# Side-chain replacements in a minibinder against a DUF3052 domain-containing protein

The target is a DUF3052 domain-containing protein.

Target sequence: MHQLLKKLNYKDQSPILLLNLPPELAAFEKYVQTVTKVVHNLDEVEKPQFALFFVTQLQEIEHIAQALQGRLEGDTILWFVYPKGTSKRYKCNFNRDTGWASLGSLGLEGVRMVAVNEDWSALRMRRVEYIKVLTRKFGTLSEEGKVKSEK

Starting binder sequence: GEEELEEFGERLGLDDLQKSDLKNIREAIREKGLKTFEAFKAEFKDNFGDLFKQMSEKDLKELFLLAQ

Predicted starting complex, target first:
């Protein structure tokens, strides 16, 4: 299996949603298409089970959050993939700490961050009910996450 | 190494996201060649501010040494 799919905890989910995939990752997309069905728009899957959302603007995160309302089921794997601060090719108007508040209304919290390549970091969002250990003092997004982190 | 960083995170009671933040700041300072504690602190604060706020100066120094 492609090392990036392993890194992103892919198992057997179908389809994989690749939203706003940058052109330099075309080889990754080609590999994923040999493994499972790929879709590129949220309207092609009612309840996404594995998604990569490539985002460079805060507004894109907010629009995705709105589009996901009522559409999260089970322990779905959601990665928000955004430019590293060190990227020479891409910039974004948010960072690791800020820009994620709109996801709180979906009951999501960040659970892992991995490097995709020199330009992109991926932050996994997970529904709080599936998070076993949530101990951070700062940076929870949801009311459910705040309650869990205080226990 | 990797085991020592994991033990550091465990001792501080960090959750999985925070442990991944440790790995990512280590990668960033190695990639940028940040050799001083002050440059490390600035990078950490700017990119991992929520975790930075809950770490003591002593813990930050230990992390800096582990990340070299």
């Amino acid at each position: 299996m492609h090392q990036l799919l392993k890194k992103l905890n892919y198992k057997d989910q179908s389809p994989i949603l690749l939203l706003n995939l940058p052109p330099e990752l075309a080889a990754f997309e080609k590999y994923v298409q040999t493994v499972t069905k790929v879709v590129h728009n949220l309207d092609e899957v009612e309840k996404p089970q594995f998604a990569l959302f490539f985002v460079t603007q805060l507004q894109e995160i907010e629009h995705i959050a709105q589009a996901l309302q009522g559409r999260l089921e089970g322990d779905t794997i959601l990665w928000f993939v955004y430019p590293k601060g060190t990227s020479k090719r891409y910039k974004c108007n948010f960072n690791r700490d800020t820009g994620w508040a709109s996801l709180g209304s979906l009951g999501l919290e960040g659970v892992r961050m991995v490097a995709v390549n020199e330009d992109w970091s991926a932050l996994r969002m997970r529904r709080v009910e599936y998070i076993k250990v949530l101990t951070r003092k700062f940076g929870t997004l949801s009311e459910e996450g705040k309650v869990k982190s205080e226990k | 190494g990797e085991e020592e960083l994991e033990e550091f995170g465990e001792r501080l009671g960090l959750d999985d996201l925070q442990k991944s933040d440790l790995k990512n700041i280590r990668e960033a300072i190695r990639e940028k060649g940040l050799k001083t504690f002050e440059a490390f602190k600035a990078e950490f604060k700017d990119n991992f501010g929520d975790l930075f706020k809950q770490m003591s100066e002593k813990d930050l120094k230990e992390l800096f040494l582990l990340a070299q």

All structures and outcomes here are computer predictions, not laboratory measurements.

## 1. K32F

Problem: Binder Lys32, in helix 2, rests against target Thr86. What does the aromatic replacement K32F do?

Solution: It is predicted to weaken binding, so the start remains the running best. Phe32 still touches target Thr86, but binder Asp15 and Phe48 lose contact with target Val133 and Met113, respectively, which suggests a shifted fit.

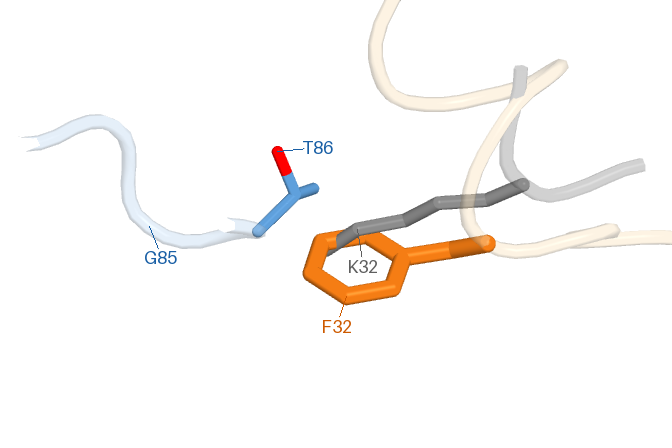
K32F beside target Gly85 and Thr86, with the old side chain gray, the new one orange and target residues blue. Only one of the repeated predictions is pictured each time, with dashes for its possible hydrogen bonds; the text follows the consensus of the predictions, so the two can differ.

## 2. L14Y and D15R

Problem: In a binder loop, Leu14 grazes target Thr135, while Asp15 touches target Val133, hydrogen-bonds to Thr135 and Arg136, and forms a salt bridge with Arg136. How do L14Y and D15R fare together?

Solution: The pair is expected to hurt greatly, and no reliable complex emerges. An arginine facing target Arg136 probably brings repulsion, though either replacement could contribute.

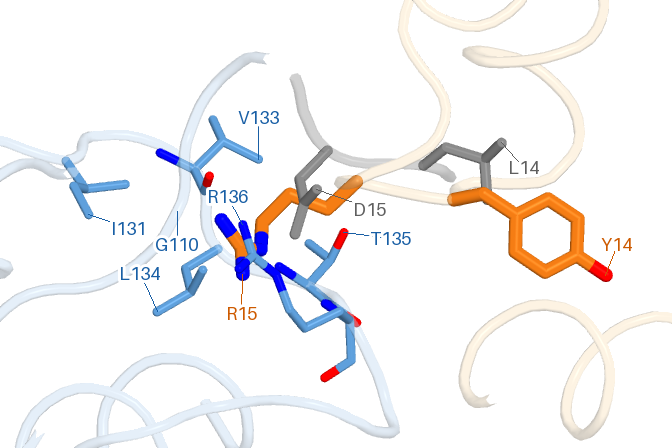
L14Y and D15R overlaid on the running best's pose, near target Val133, Thr135 and Arg136.

## 3. L17V and N24L

Problem: In binder helix 2, Leu17 nestles among target Arg96, Gly110, Val111, Arg112 and Arg136, and binder Asn24 touches target Met113. What follows from L17V with N24L?

Solution: Predicted binding weakens sharply, leaving the binder's placement uncertain. Valine may be too short to fill leucine's space, but this variant cannot separate the two effects.

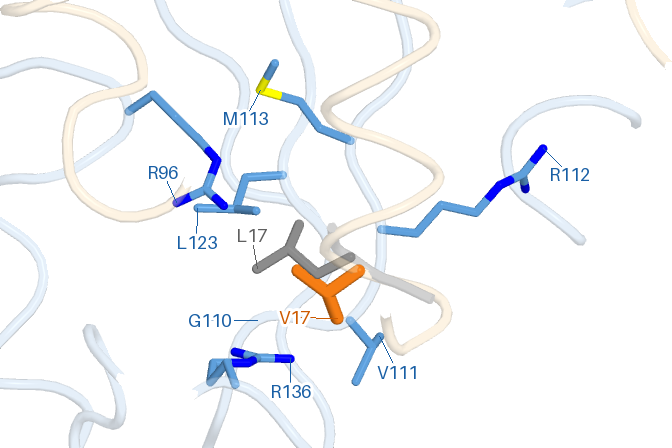
L17V overlaid on the running best's pose, among target Arg96, Val111, Arg112 and Arg136.

## 4. L17E

Problem: Binder Leu17 lies against three target arginines, and its backbone hydrogen-bonds to that of target Val111. Does the negative charge of L17E suit this site?

Solution: It is expected to hurt badly, with no dependable binding arrangement. Despite their charges, the arginines probably offer their hydrocarbon stems here, making a surface better suited to a nonpolar side chain.

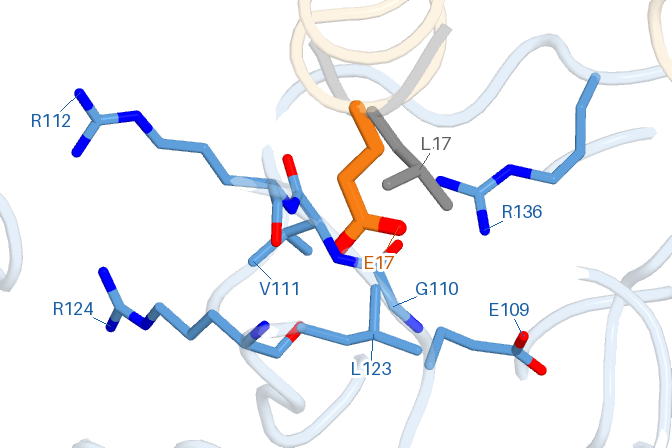
L17E overlaid on the running best's pose, near target Val111, Arg112, Leu123 and Arg136.

## 5. D16L

Problem: Binder Asp16, in helix 2, only brushes target Val111. What happens when D16L makes it hydrophobic?

Solution: Binding is predicted to weaken greatly, and the binder cannot be placed with confidence. So light a contact does not explain this. Aspartate often stabilizes the beginning of a helix, which may be its role here.

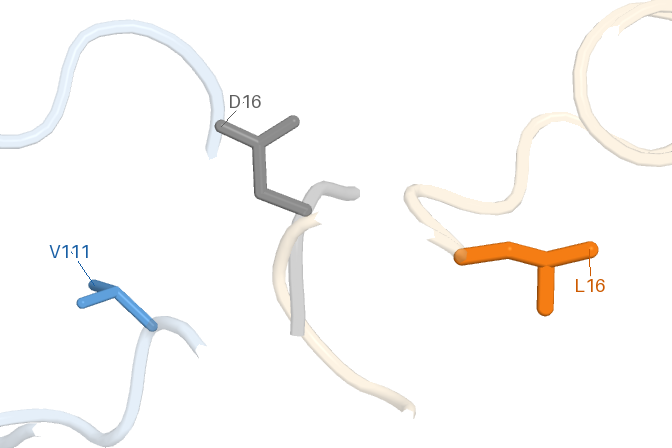
D16L overlaid on the running best's pose, beside target Val111.

## 6. Q54T

Problem: Binder Gln54, in helix 4, lies against target Lys137 and Phe138 and hydrogen-bonds to the Lys137 backbone. What is the effect of Q54T?

Solution: This replacement is expected to hurt. Thr54 keeps only the contact with target Phe138, probably because it lacks glutamine's reach. Binder Gly13 and Asp15 also lose their backbone hydrogen bonds to target Thr135.

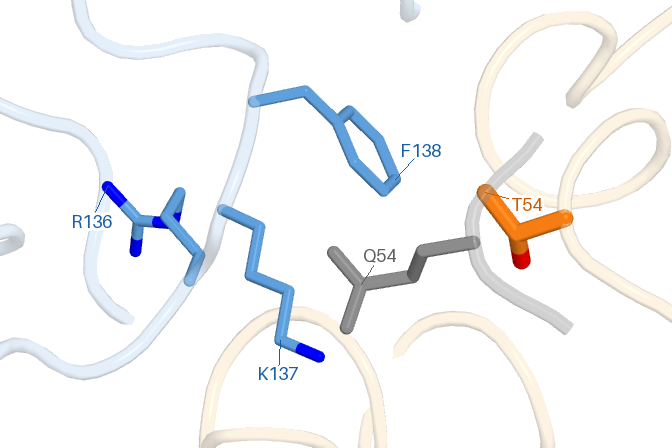
Q54T beside target Arg136, Lys137 and Phe138.

## 7. L17F and K53E

Problem: Binder Leu17 sits against the target strand around Val111, and Lys53 in binder helix 4 leans on target Phe138. What comes of combining L17F and K53E?

Solution: Together they are predicted to weaken binding severely, yielding no trustworthy complex. The ring may crowd leucine's site, or glutamate may suit the aromatic neighbour less well than lysine does.

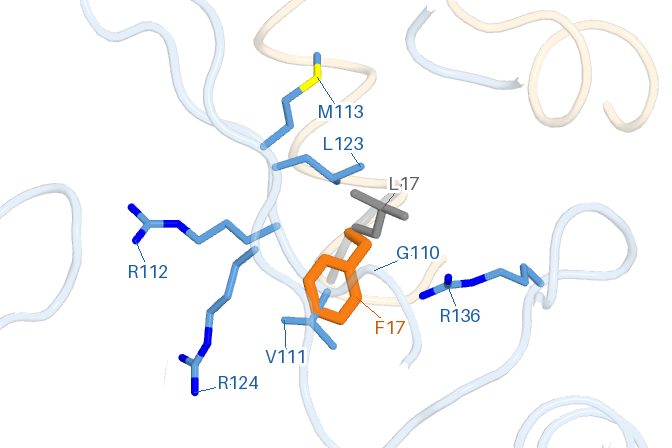
L17F overlaid on the running best's pose, near target Val111, Arg112, Leu123 and Arg136.

## 8. D15H

Problem: Binder Asp15 pairs with target Arg136 and hydrogen-bonds to the target backbone at Thr135 and Arg136. How does D15H, which keeps the position polar, compare?

Solution: Much weaker binding is predicted, with no settled placement. Histidine is bulkier and mostly neutral, so it probably cannot reproduce the carboxylate's charge pairing and hydrogen bonds.

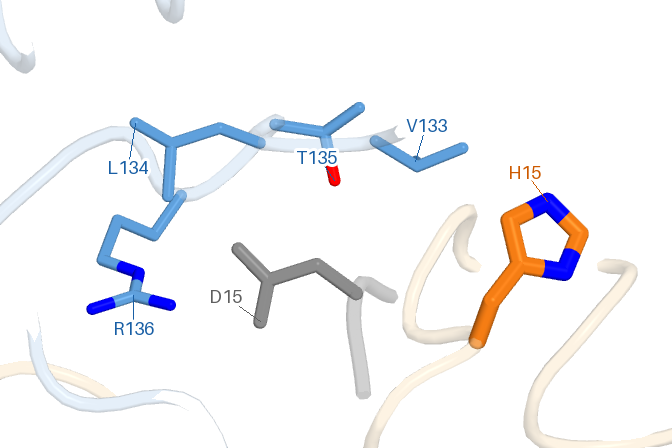
D15H overlaid on the running best's pose, along target Val133 to Arg136.

## 9. D21N and N24V

Problem: On binder helix 2, Asp21 forms a salt bridge with target Arg96, and Asn24 meets target Met113. What do D21N and N24V do together?

Solution: They are expected to hurt greatly, and the complex becomes uncertain. Removing the charge would forfeit the salt bridge, while valine is poorly suited to helices. Either or both could be responsible.

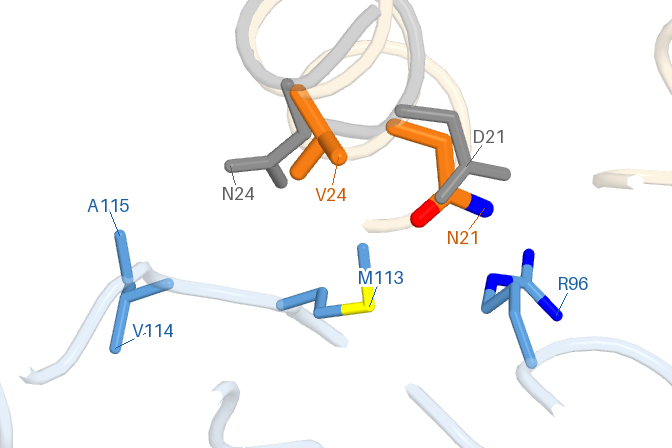
D21N and N24V overlaid on the running best's pose, near target Arg96 and Met113.

## 10. L17I

Problem: Binder Leu17 fits against target Gly110, Val111 and Arg112. Does swapping it for its isomer, L17I, matter?

Solution: Yes, it is predicted to weaken binding drastically, leaving no reliable arrangement. Isoleucine matches leucine in size but branches closer to the backbone, so shape appears to matter as well as hydrophobicity.

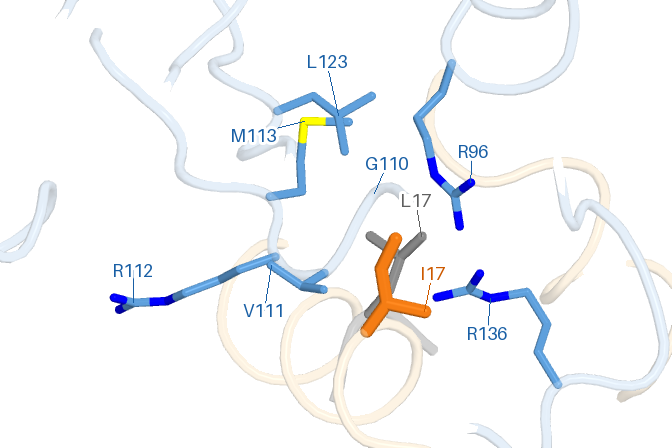
L17I among target Arg96, Gly110, Val111, Arg112 and Arg136.

## 11. L14S

Problem: Leu14 in the binder loop makes only glancing contact with target Thr135. How does the small, polar replacement L14S fare?

Solution: It is expected to hurt severely, and no convincing complex results. Target contacts offer little explanation; leucine may instead support the loop that positions binder Asp15.

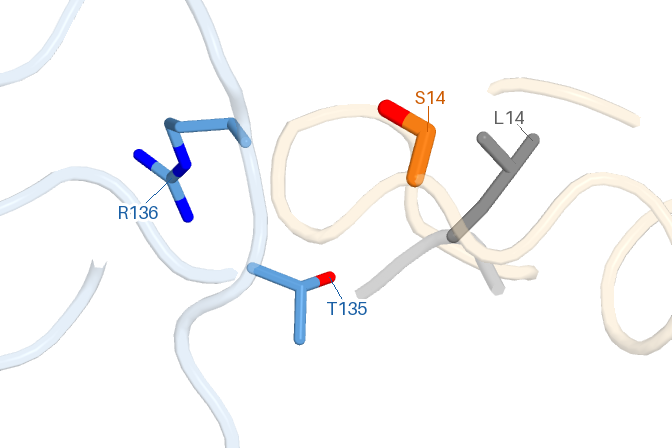
L14S overlaid on the running best's pose, beside target Thr135 and Arg136.

## 12. L14F

Problem: What if the same binder leucine, at the edge of target Thr135, becomes aromatic through L14F?

Solution: Predicted binding weakens, though less than with serine. Phe14 has no lasting target contact, and binder Gly13 and Asp15 lose backbone hydrogen bonds to target Thr135. Hydrophobic bulk may preserve the loop's shape only in part.

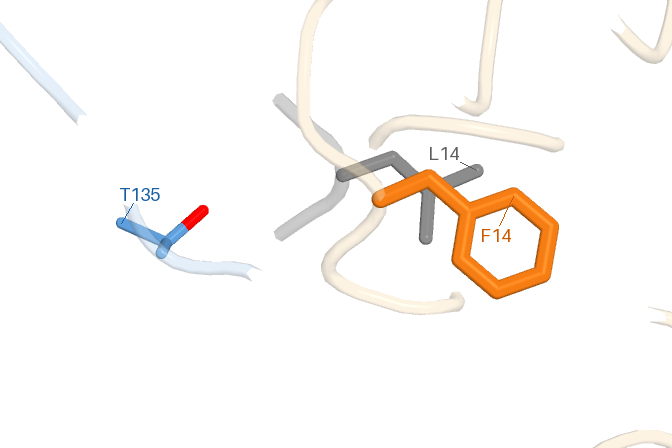
L14F beside target Thr135.

## 13. D15Y

Problem: Binder Asp15 holds target Thr135 and Arg136 through polar contacts and also touches Val133. What does D15Y do there?

Solution: Tyrosine is predicted to weaken binding greatly, with the binder's position unresolved. As with histidine, a large uncharged ring seems a poor substitute for a compact acid.

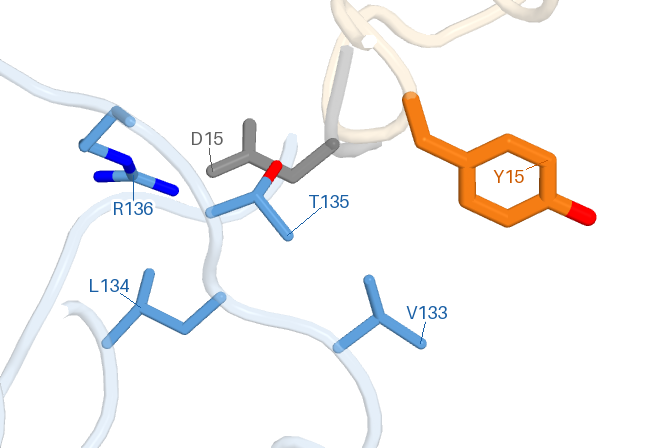
D15Y overlaid on the running best's pose, along target Val133 to Arg136.

## 14. Q18G and K53Y

Problem: Binder Gln18, in helix 2, rests on target Arg136, and binder Lys53 on target Phe138. How does a variant with Q18G and K53Y compare?

Solution: It is expected to hurt badly and gives no dependable complex. Glycine removes a contacting side chain and may loosen the helix, but tyrosine's share of the loss is unknown.

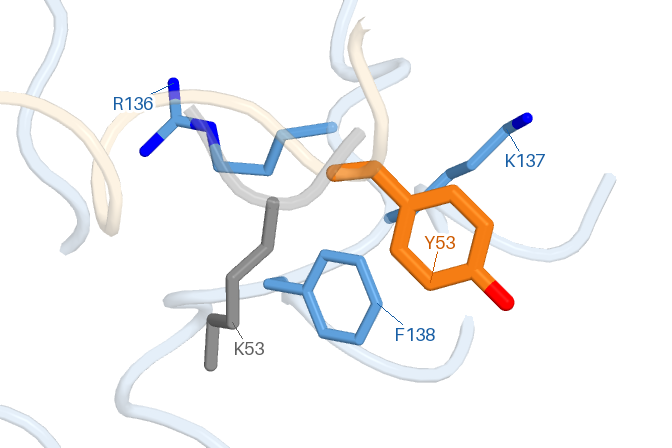
K53Y overlaid on the running best's pose, near target Arg136, Lys137 and Phe138.

## 15. A28E and D50A

Problem: Binder Ala28, in helix 2, has no consistent target contact. Binder Asp50, in helix 4, touches target Asp97, Phe138 and Gly139, and its backbone hydrogen-bonds to Asp97. What do A28E and D50A bring?

Solution: The pair is predicted to strengthen binding greatly, and this variant replaces the start as the running best. Ala50 keeps the backbone bond and the contact with target Phe138, while Glu28 just grazes target Thr86. Binder Asp46 gains a backbone hydrogen bond to target Asn95, although some packing on target Met113 and Val133 is lost. Relief of repulsion between binder Asp50 and target Asp97 is a plausible cause, but neither replacement is tested alone.

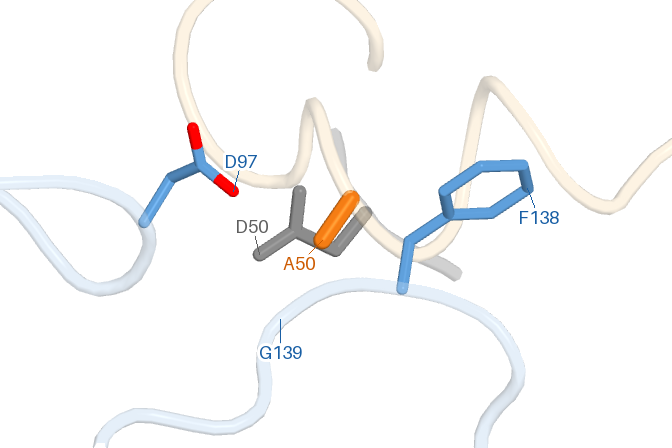
D50A beside target Asp97, Phe138 and Gly139.

## 16. D15L

Problem: With A28E and D50A in place, binder Asp15 still bonds to target Thr135 and Arg136. What is the effect of D15L?

Solution: It is expected to hurt greatly, leaving no reliable placement. Leucine branches like aspartate, but its side chain forms neither salt bridges nor hydrogen bonds, which again points to the carboxylate.

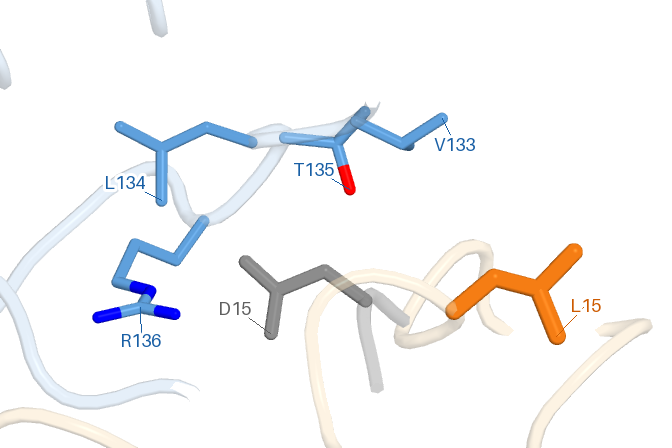
D15L overlaid on the running best's pose, along target Val133 to Arg136.

## 17. S20F and E27Q

Problem: In binder helix 2, Ser20 touches target Met113 and hydrogen-bonds to its backbone, while binder Glu27 has no regular partner on the target. How do S20F and E27Q fare?

Solution: Predicted binding weakens sharply, so neither is kept. Phe20 meets target Met113 and Val114 without the hydrogen bond, and Gln27 skims target Thr86. Binder Gly13 and Asp15 lose their hydrogen bonds to target Thr135. The ring may push the binder out of position, though its effect is not isolated.

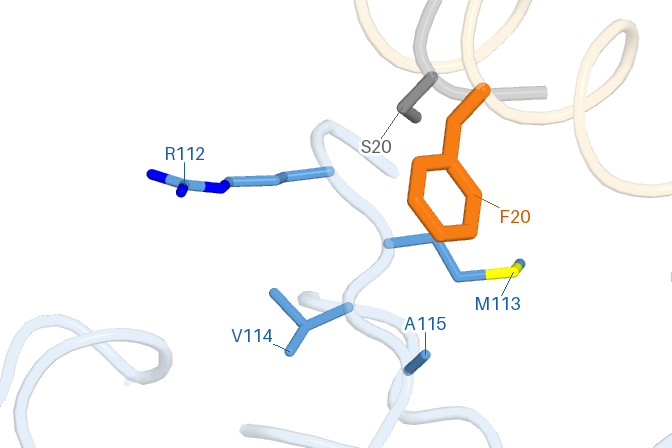
S20F beside target Arg112, Met113, Val114 and Ala115.

## 18. N24F

Problem: In the running best, Asn24 on binder helix 2 only skims target Met113. What happens with N24F?

Solution: This replacement is expected to help greatly and is carried forward. Phe24 lies against target Lys84, Met113, Val114, Ala115 and Ser121. Binder Glu28 gains a salt bridge with target Lys84, and binder Ser20 reaches target Arg112. Covering this largely nonpolar patch apparently outweighs the loss of hydrogen bonds from binder Glu31 and the backbones of binder Asp15 and Leu17. Leucine and valine appear here only alongside other replacements, so their own merit is unknown.

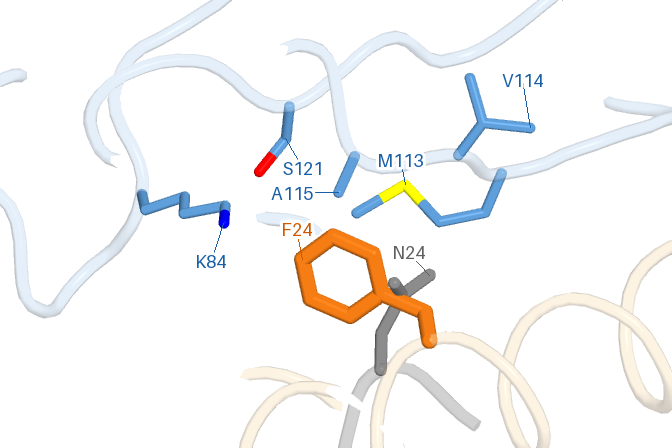
N24F among target Lys84, Met113, Val114, Ala115 and Ser121.

## The overall best design

The best variant carries N24F, A28E and D50A. It is predicted to bind far more strongly than the start, with a confidently modelled interface.

Final binder sequence: GEEELEEFGERLGLDDLQKSDLKFIREEIREKGLKTFEAFKAEFKDNFGALFKQMSEKDLKELFLLAQ

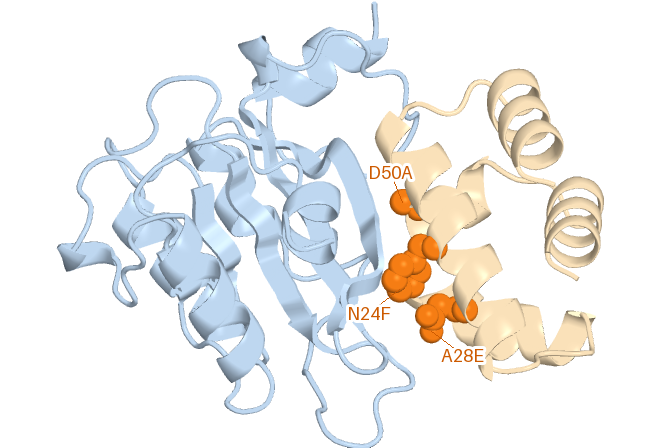
The whole final complex, with the target pale blue, the binder pale orange and the side chains changed by N24F, A28E and D50A as orange spheres.

## What this target wants from a binder

The predictions favor a compact acid at binder position 15, facing target Thr135 and Arg136, and leucine specifically at 17, against the target strand around Val111. Further along helix 2, they favor phenylalanine at 24 over target Met113 to Ala115. In helix 4, glutamine at 54 supplies the reach to the backbone of target Lys137.

Paired replacements give more tentative support to a small hydrogen-bonding residue at binder position 20, acids at 21 and 28 opposite target Arg96 and Lys84, and a small neutral residue at 50.

The predictions disfavor rings or nonpolar residues at binder position 15, an acid or altered branching at 17, phenylalanine at 32, and probably a negative charge beside target Asp97. They also favor keeping binder Leu14 and Asp16, which hardly touch the target but may hold their neighbours in place.